The target is a bacterial Rrf2 family transcriptional regulator.

Target sequence: MKLITKETDYAVRALANLAKDGALLKNAKLISIKEKIPYPFLRKILRKFKEKKYIETKKGINGGIRLIKNPKKINITDVIELFQGRIELSSCMFRKKLCANRKTCVLRKKIIGIEDTVIQKFKNITIHDLVRGKGGRDEKKDN

Starting binder: GLQGYNPANVRMLMSMSADERIEASKMDPEFKAAREAHNRLKAQGASEDEIKEGFIREVMRVD

Co-folded model of the target and the binder:
């Protein structure tokens, strides 16, 4: 089981890239190359972000994509839920086949508690936190 | 040329390694002309900077 799917990973990369340059319109094909996201996959991701008002797009020569939602207000749990649904650690076995009896109710409660903790940890990580190239950085040492 | 282009797009293009340019051209057929320019300039003995500039020019070509 993976906590973060390939699609969610790509979505986080795309958002972080867009957040680096604020209101500037960026070319989707260049984002695809720079972030190593297959372009058809990126187009699907961007369509979802547009539907949810995370980005806007403009057509034409001077067009592109920009982030319109504040990156300090986009946390990792939001992105996970957008592309893969609620975080779940237990398999169908724990919820359907073992839970028919009393003992799995206790284990299920413990697992739900762990799930809630993971959800809260990801809520504390924003897209803004992932933008490392802005703010007068450690890469400054290379001249 | 690149005059008048959005600085964010230019910054992304200028940050690409040769490997990134070639790998991207293999994954996206829209960059085939850029790959061909890269290969042609390399065969002509152009500098790495000239090869990079030729690739970027093809990617930024306006239609």

Every structure and binding effect described here was computed, not measured.

Round 1 made the binder mutation N6F, which was predicted to boost binding greatly. Asn6, in a loop, had hydrogen-bonded to the backbone of target Leu25, whereas Phe6 lay against Leu25 and Asn62. The binder shifted: its Met16 reached target Lys34, its Asp28 and Glu30 engaged target Tyr39, and its Leu13 left target Leu30. The gain may have come from this reseating as much as from the ring. The variant became the incumbent.

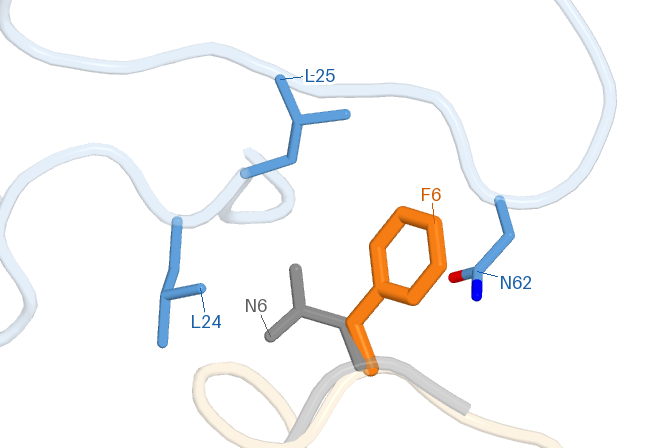
N6F near target Leu24, Leu25 and Asn62, with the old side chain gray, the new one orange and target residues blue. The close-ups each come from a single predicted structure, whose polar contacts are dashed; the text goes by what most predictions agree on, which may be fewer bonds.

Round 2 tried A24H, and predicted binding diminished sharply. Ala24, in the binder's second helix, had touched target Ile33. The larger, more polar histidine left the complex without a reliable placement, so the cause was unclear.

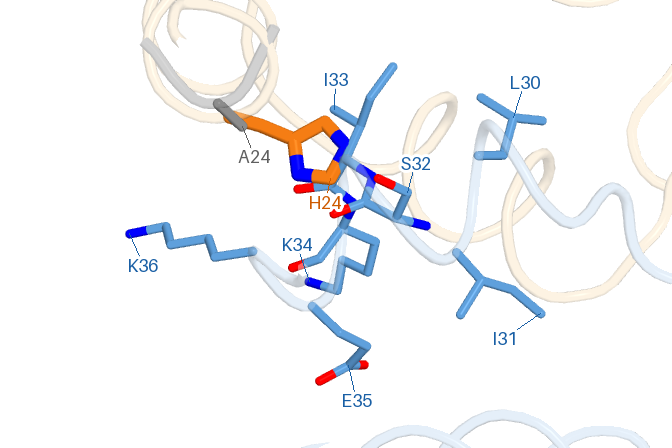
A24H overlaid on the earlier pose, beside target Leu30 through Lys36.

In round 3, N9D was predicted to diminish binding greatly. Asn9, in the first helix, had contacted target Lys26 and Leu30 and hydrogen-bonded to the Asn27 backbone. Aspartate keeps that shape but exchanges an amide for a negative charge, and here no dependable binding mode emerged.

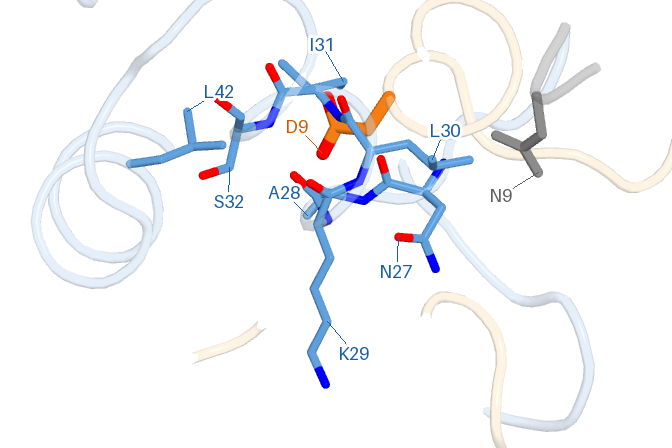
N9D overlaid on the earlier pose, near target Asn27 through Ser32.

Round 4 paired A24H with D28T, for a steep fall in predicted binding. Binder loop residue Asp28 had rested against target Pro38 and Tyr39 and hydrogen-bonded to the Tyr39 backbone. The pose became uncertain, as with His24 alone, so threonine's own effect could not be read.

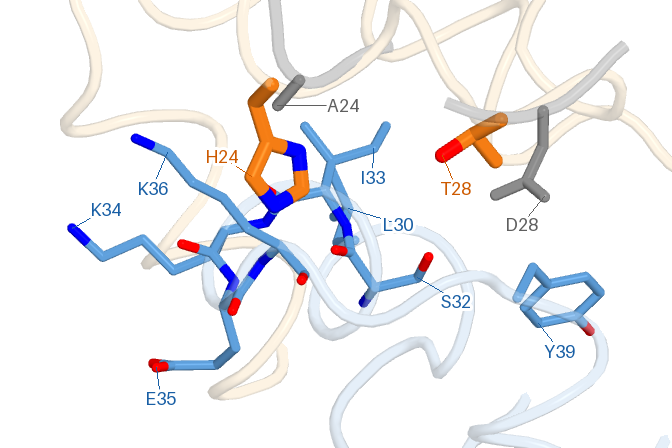
D28T and A24H overlaid on the earlier pose, near target Ile33, Lys34, Lys36 and Tyr39.

R11S, in round 5, was predicted to diminish binding severely. Arg11, in the binder's first helix, had formed a salt bridge with target Asp21. Serine is too short to replace it and carries no charge. The variant found no convincing position, suggesting that this ion pair helped anchor the helix.

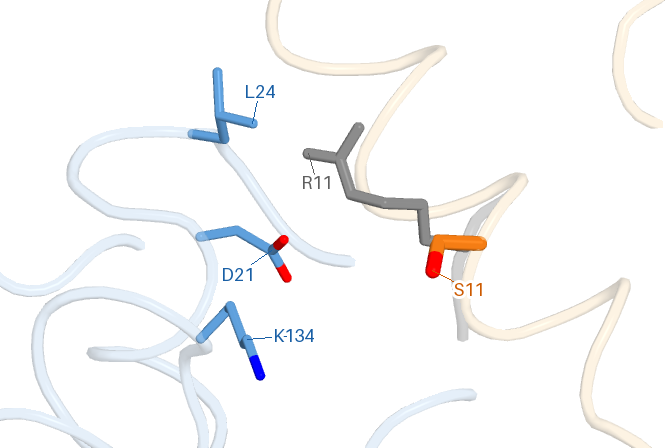
R11S with target Asp21, Leu24 and Lys134.

Round 6 combined N9D and A24H, and binding was predicted to be much diminished. These mutations altered the binder's contacts around target Asn27 and Ile33 respectively. Each had unsettled the pose alone, and neither compensated for the other.

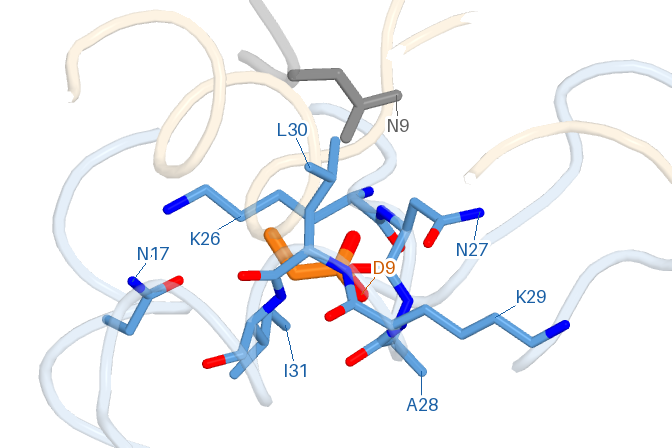
N9D overlaid on the earlier pose, near target Asn17 and Lys26 through Ile31.

Round 7 introduced F6Y, M27G and E30L, which together were predicted to diminish binding heavily. Tyrosine added a hydroxyl to the ring beside target Leu25. Glycine removed a side chain that had met target Lys36 and Ile37, and it also tends to loosen helices. Leucine could not keep binder Glu30's salt bridge to target Lys29. With the placement unresolved, no single mutation could be blamed.

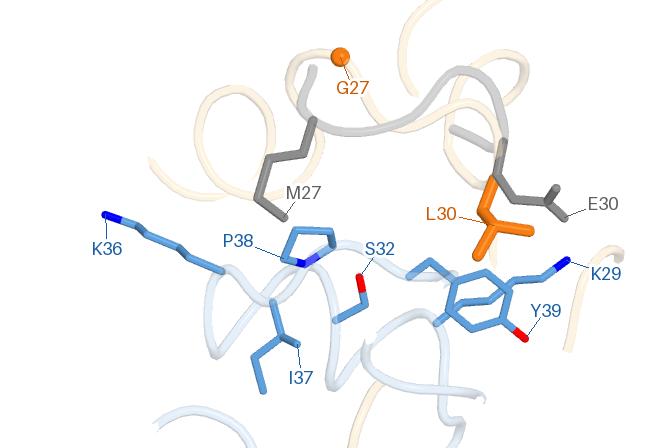
E30L and M27G overlaid on the earlier pose, near target Lys29 and Lys36 through Tyr39.

For round 8 the mutations were F6Y, N9D and F55Y, and the predicted loss of binding was large. Phe55, in the binder's fourth helix, had leaned on target Ile33, a nonpolar partner with nothing to offer a hydroxyl. However, N9D alone had already produced the same uncertain docking, so neither tyrosine could be judged.

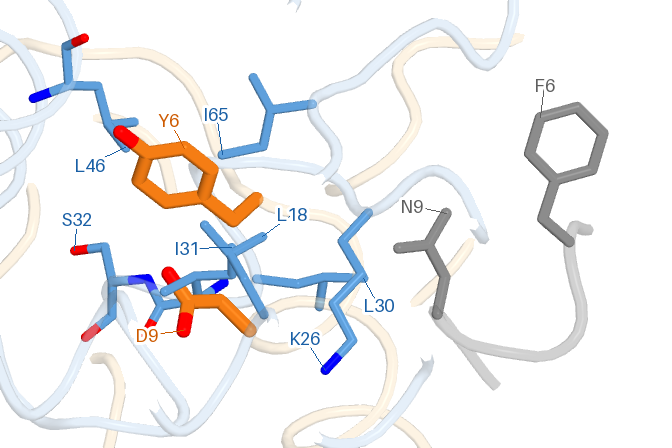
N9D and F6Y overlaid on the earlier pose, near target Lys26, Leu30, Ile31 and Ser32.

Round 9 tested Y5L, which was predicted to diminish binding greatly. Neither tyrosine nor leucine at this binder loop position touched the target consistently, so the contacts did not explain the loss.

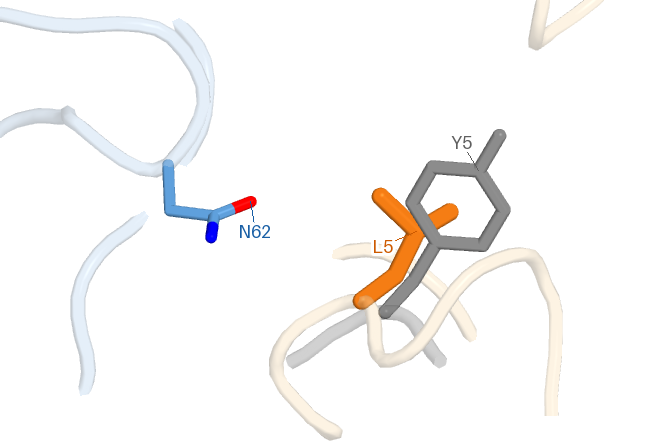
Y5L with target Asn62.

Y5V followed in round 10, with another large drop in predicted binding. Val5 also made no lasting target contact, while target Leu30 gained binder Leu13 and lost binder Val59. Since both aliphatic replacements fared poorly, Tyr5 may have helped shape the binder's own loop.

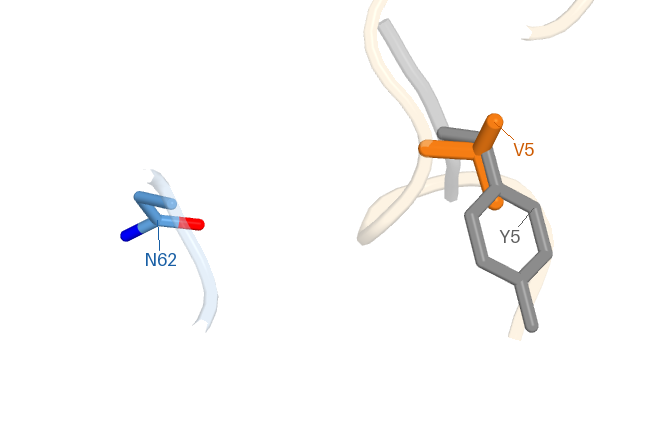
Y5V with target Asn62.

Round 11 joined A24H to E36D, a pair predicted to diminish binding strongly. Glu36, in the binder's third helix, had no regular partner on the target. Shortening it did not resolve the uncertain placement seen with His24 in earlier rounds.

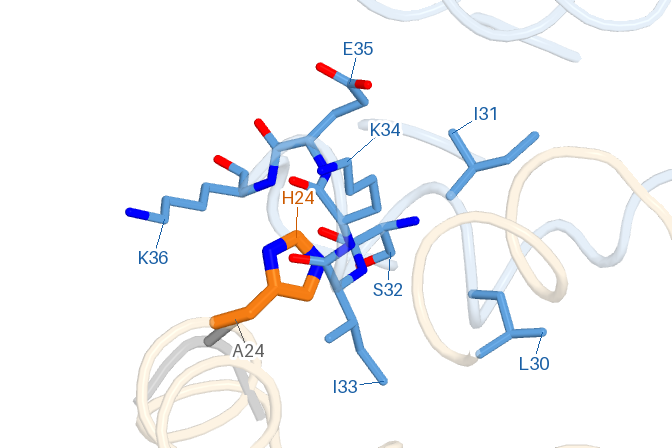
A24H overlaid on the earlier pose, with target Leu30 through Lys36.

Round 12 applied F6N and N9D, and these were predicted to boost binding. The restored Asn6 hydrogen-bonded to the backbone of target Asn62 and Gly63, rather than Leu25 as at the start. Asp9 kept the bond to the target's Asn27 backbone and the contacts with Lys26 and Leu30, and now also lay against Asn27. Binder Ile56 and Val59 let go of target Leu30.

Aspartate's charge may have suited the nearby target lysine, but its benefit evidently depended on position 6, since it had fared badly alongside phenylalanine or tyrosine. This variant, differing from the start only by N9D, became the incumbent.

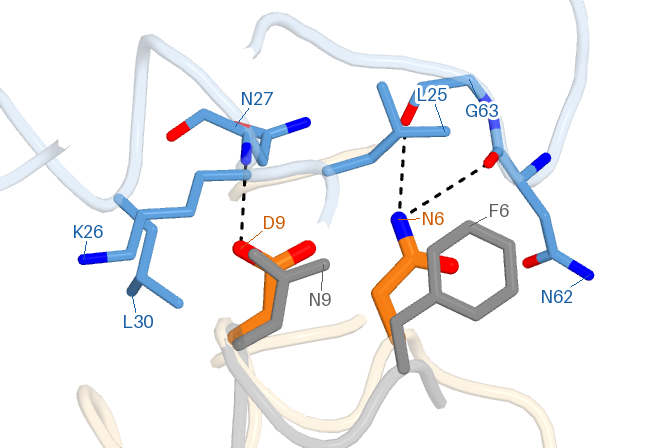
N9D and F6N with target Leu25, Lys26, Asn27, Leu30, Asn62 and Gly63.

In round 13, A24H and D49Q were predicted to diminish binding greatly. Asp49, in the binder's fourth helix, had no persistent target contact, while position 24 faced target Ile33. The complex could not be placed reliably, leaving the roles of the added ring and the lost charge unseparated.

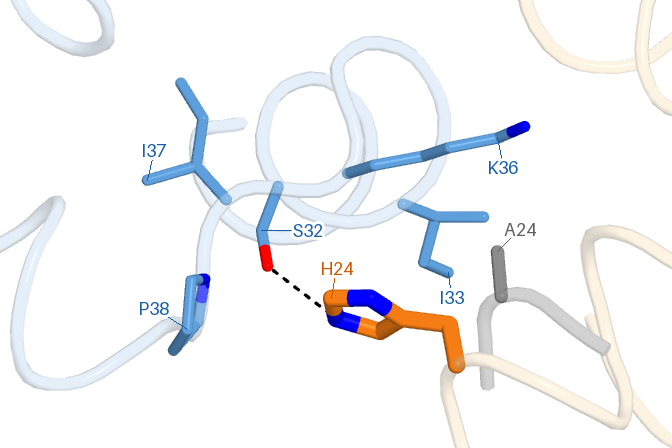
A24H with target Ser32, Ile33, Lys36, Ile37 and Pro38.

Round 14 brought together D9G, R11A and D28T, and predicted binding diminished drastically. Glycine removed the side chain nestled among target Lys26, Asn27 and Leu30, alanine gave up the salt bridge to target Asp21, and threonine altered the loop beside target Tyr39. No trustworthy pose remained. This agreed with R11S, although the three effects could not be told apart.

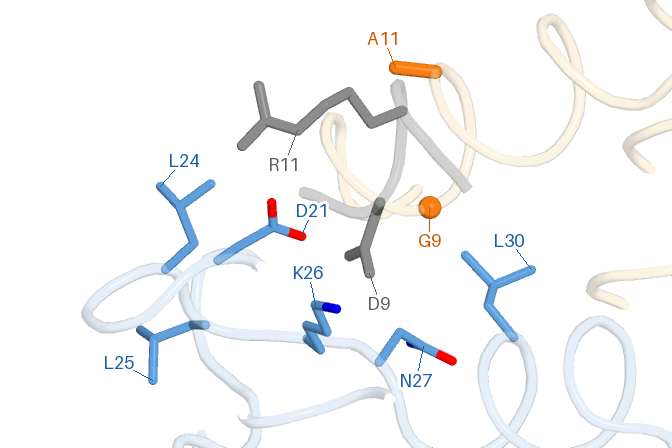
D9G and R11A with target Asp21, Leu24 through Asn27, and Leu30.

E36D on its own, in round 15, was predicted to diminish binding greatly. Neither acid held a target contact. Elsewhere, binder Ser15 gained a backbone hydrogen bond with target Lys34, and binder Glu30 no longer nestled against target Lys29. Aspartate favors helices less than glutamate does, so an indirect effect was possible, but these small changes did not account for so large a loss.

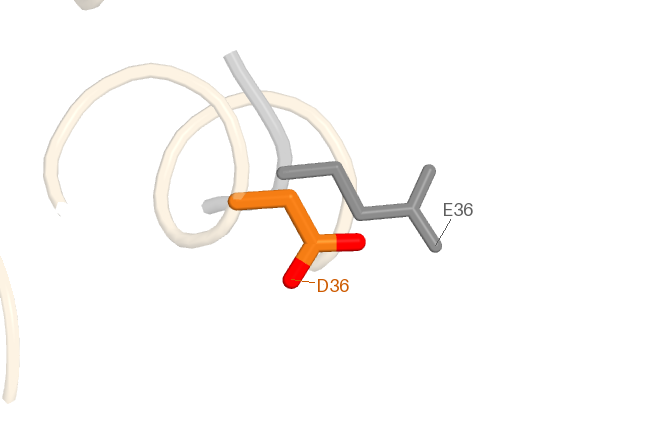
E36D, with no target residue close enough to be drawn.

Round 16 combined A24H, D28T and E36D, and the set was predicted to boost binding. Where Ala24 had only touched target Ile33, His24 hydrogen-bonded to the backbone of Ile33 and Lys34 and lay against Ile33 and Lys36. Thr28 kept the bond to the target's Tyr39 backbone and traded contact with Pro38 for contact with Tyr39. Asp36 still had no steady partner. Binder Ser25 reached target Ile33, Ile56 returned to target Leu30, and Met60 gained a backbone hydrogen bond with target Lys29. Binder Glu30 lost its contact and salt bridge with that lysine.

The added hydrogen bonds plausibly helped, but every earlier variant containing any of these mutations had fared badly, so the credit belonged to the combination on the Asn6 and Asp9 background. It became the incumbent.

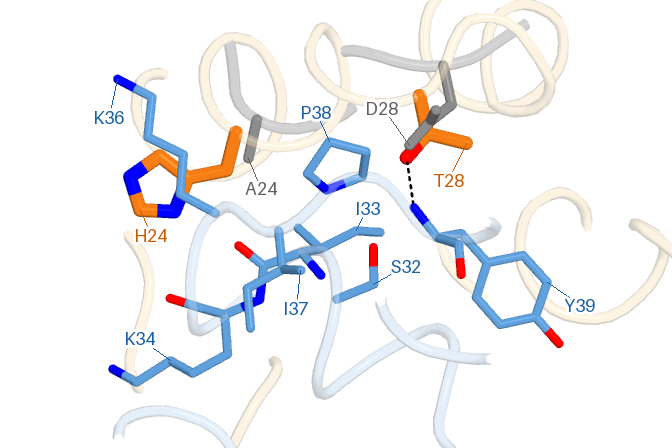
D28T and A24H with target Ser32 through Lys34 and Lys36 through Tyr39.

The round 16 design was the best overall. It carried N9D, A24H, D28T and E36D, had a confidently modelled interface, and was predicted to bind far better than the start.

Final binder: GLQGYNPADVRMLMSMSADERIEHSKMTPEFKAARDAHNRLKAQGASEDEIKEGFIREVMRVD

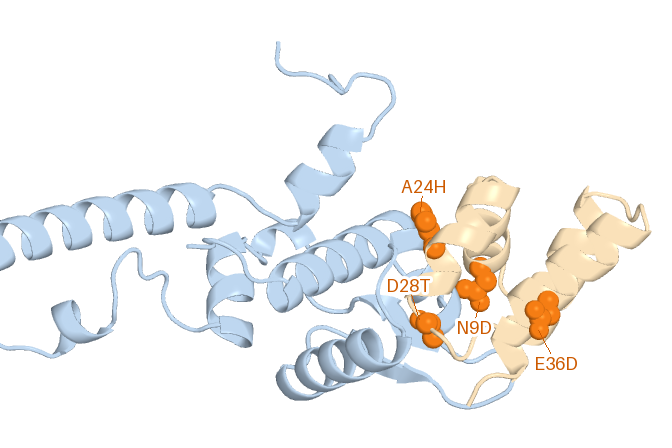
The final complex, with the target pale blue, the binder pale orange and side chains that differ from the start as orange spheres.

For this target, the predictions favored nonpolar cover over Leu30 and Ile33, supplied by binder Met12, Met16, Phe31, Phe55, Ile56 and Val59. Around that patch they favored polar side chains able to reach the target's backbone: binder Asn6 to Asn62 and Gly63, Asp9 to Asn27, His24 to Ile33 and Lys34, and Thr28 to Tyr39. They also favored a long, positive side chain at binder position 11, opposite target Asp21, whereas the salt bridge to target Lys29 was dispensable in the final design.

The choices to avoid, by these predictions, were shortening binder Arg11, replacing Tyr5 with an aliphatic residue, and pairing Asp9 with an aromatic residue at position 6. His24, Thr28 and Asp36 were favored only as a set, so none should be assumed to help alone.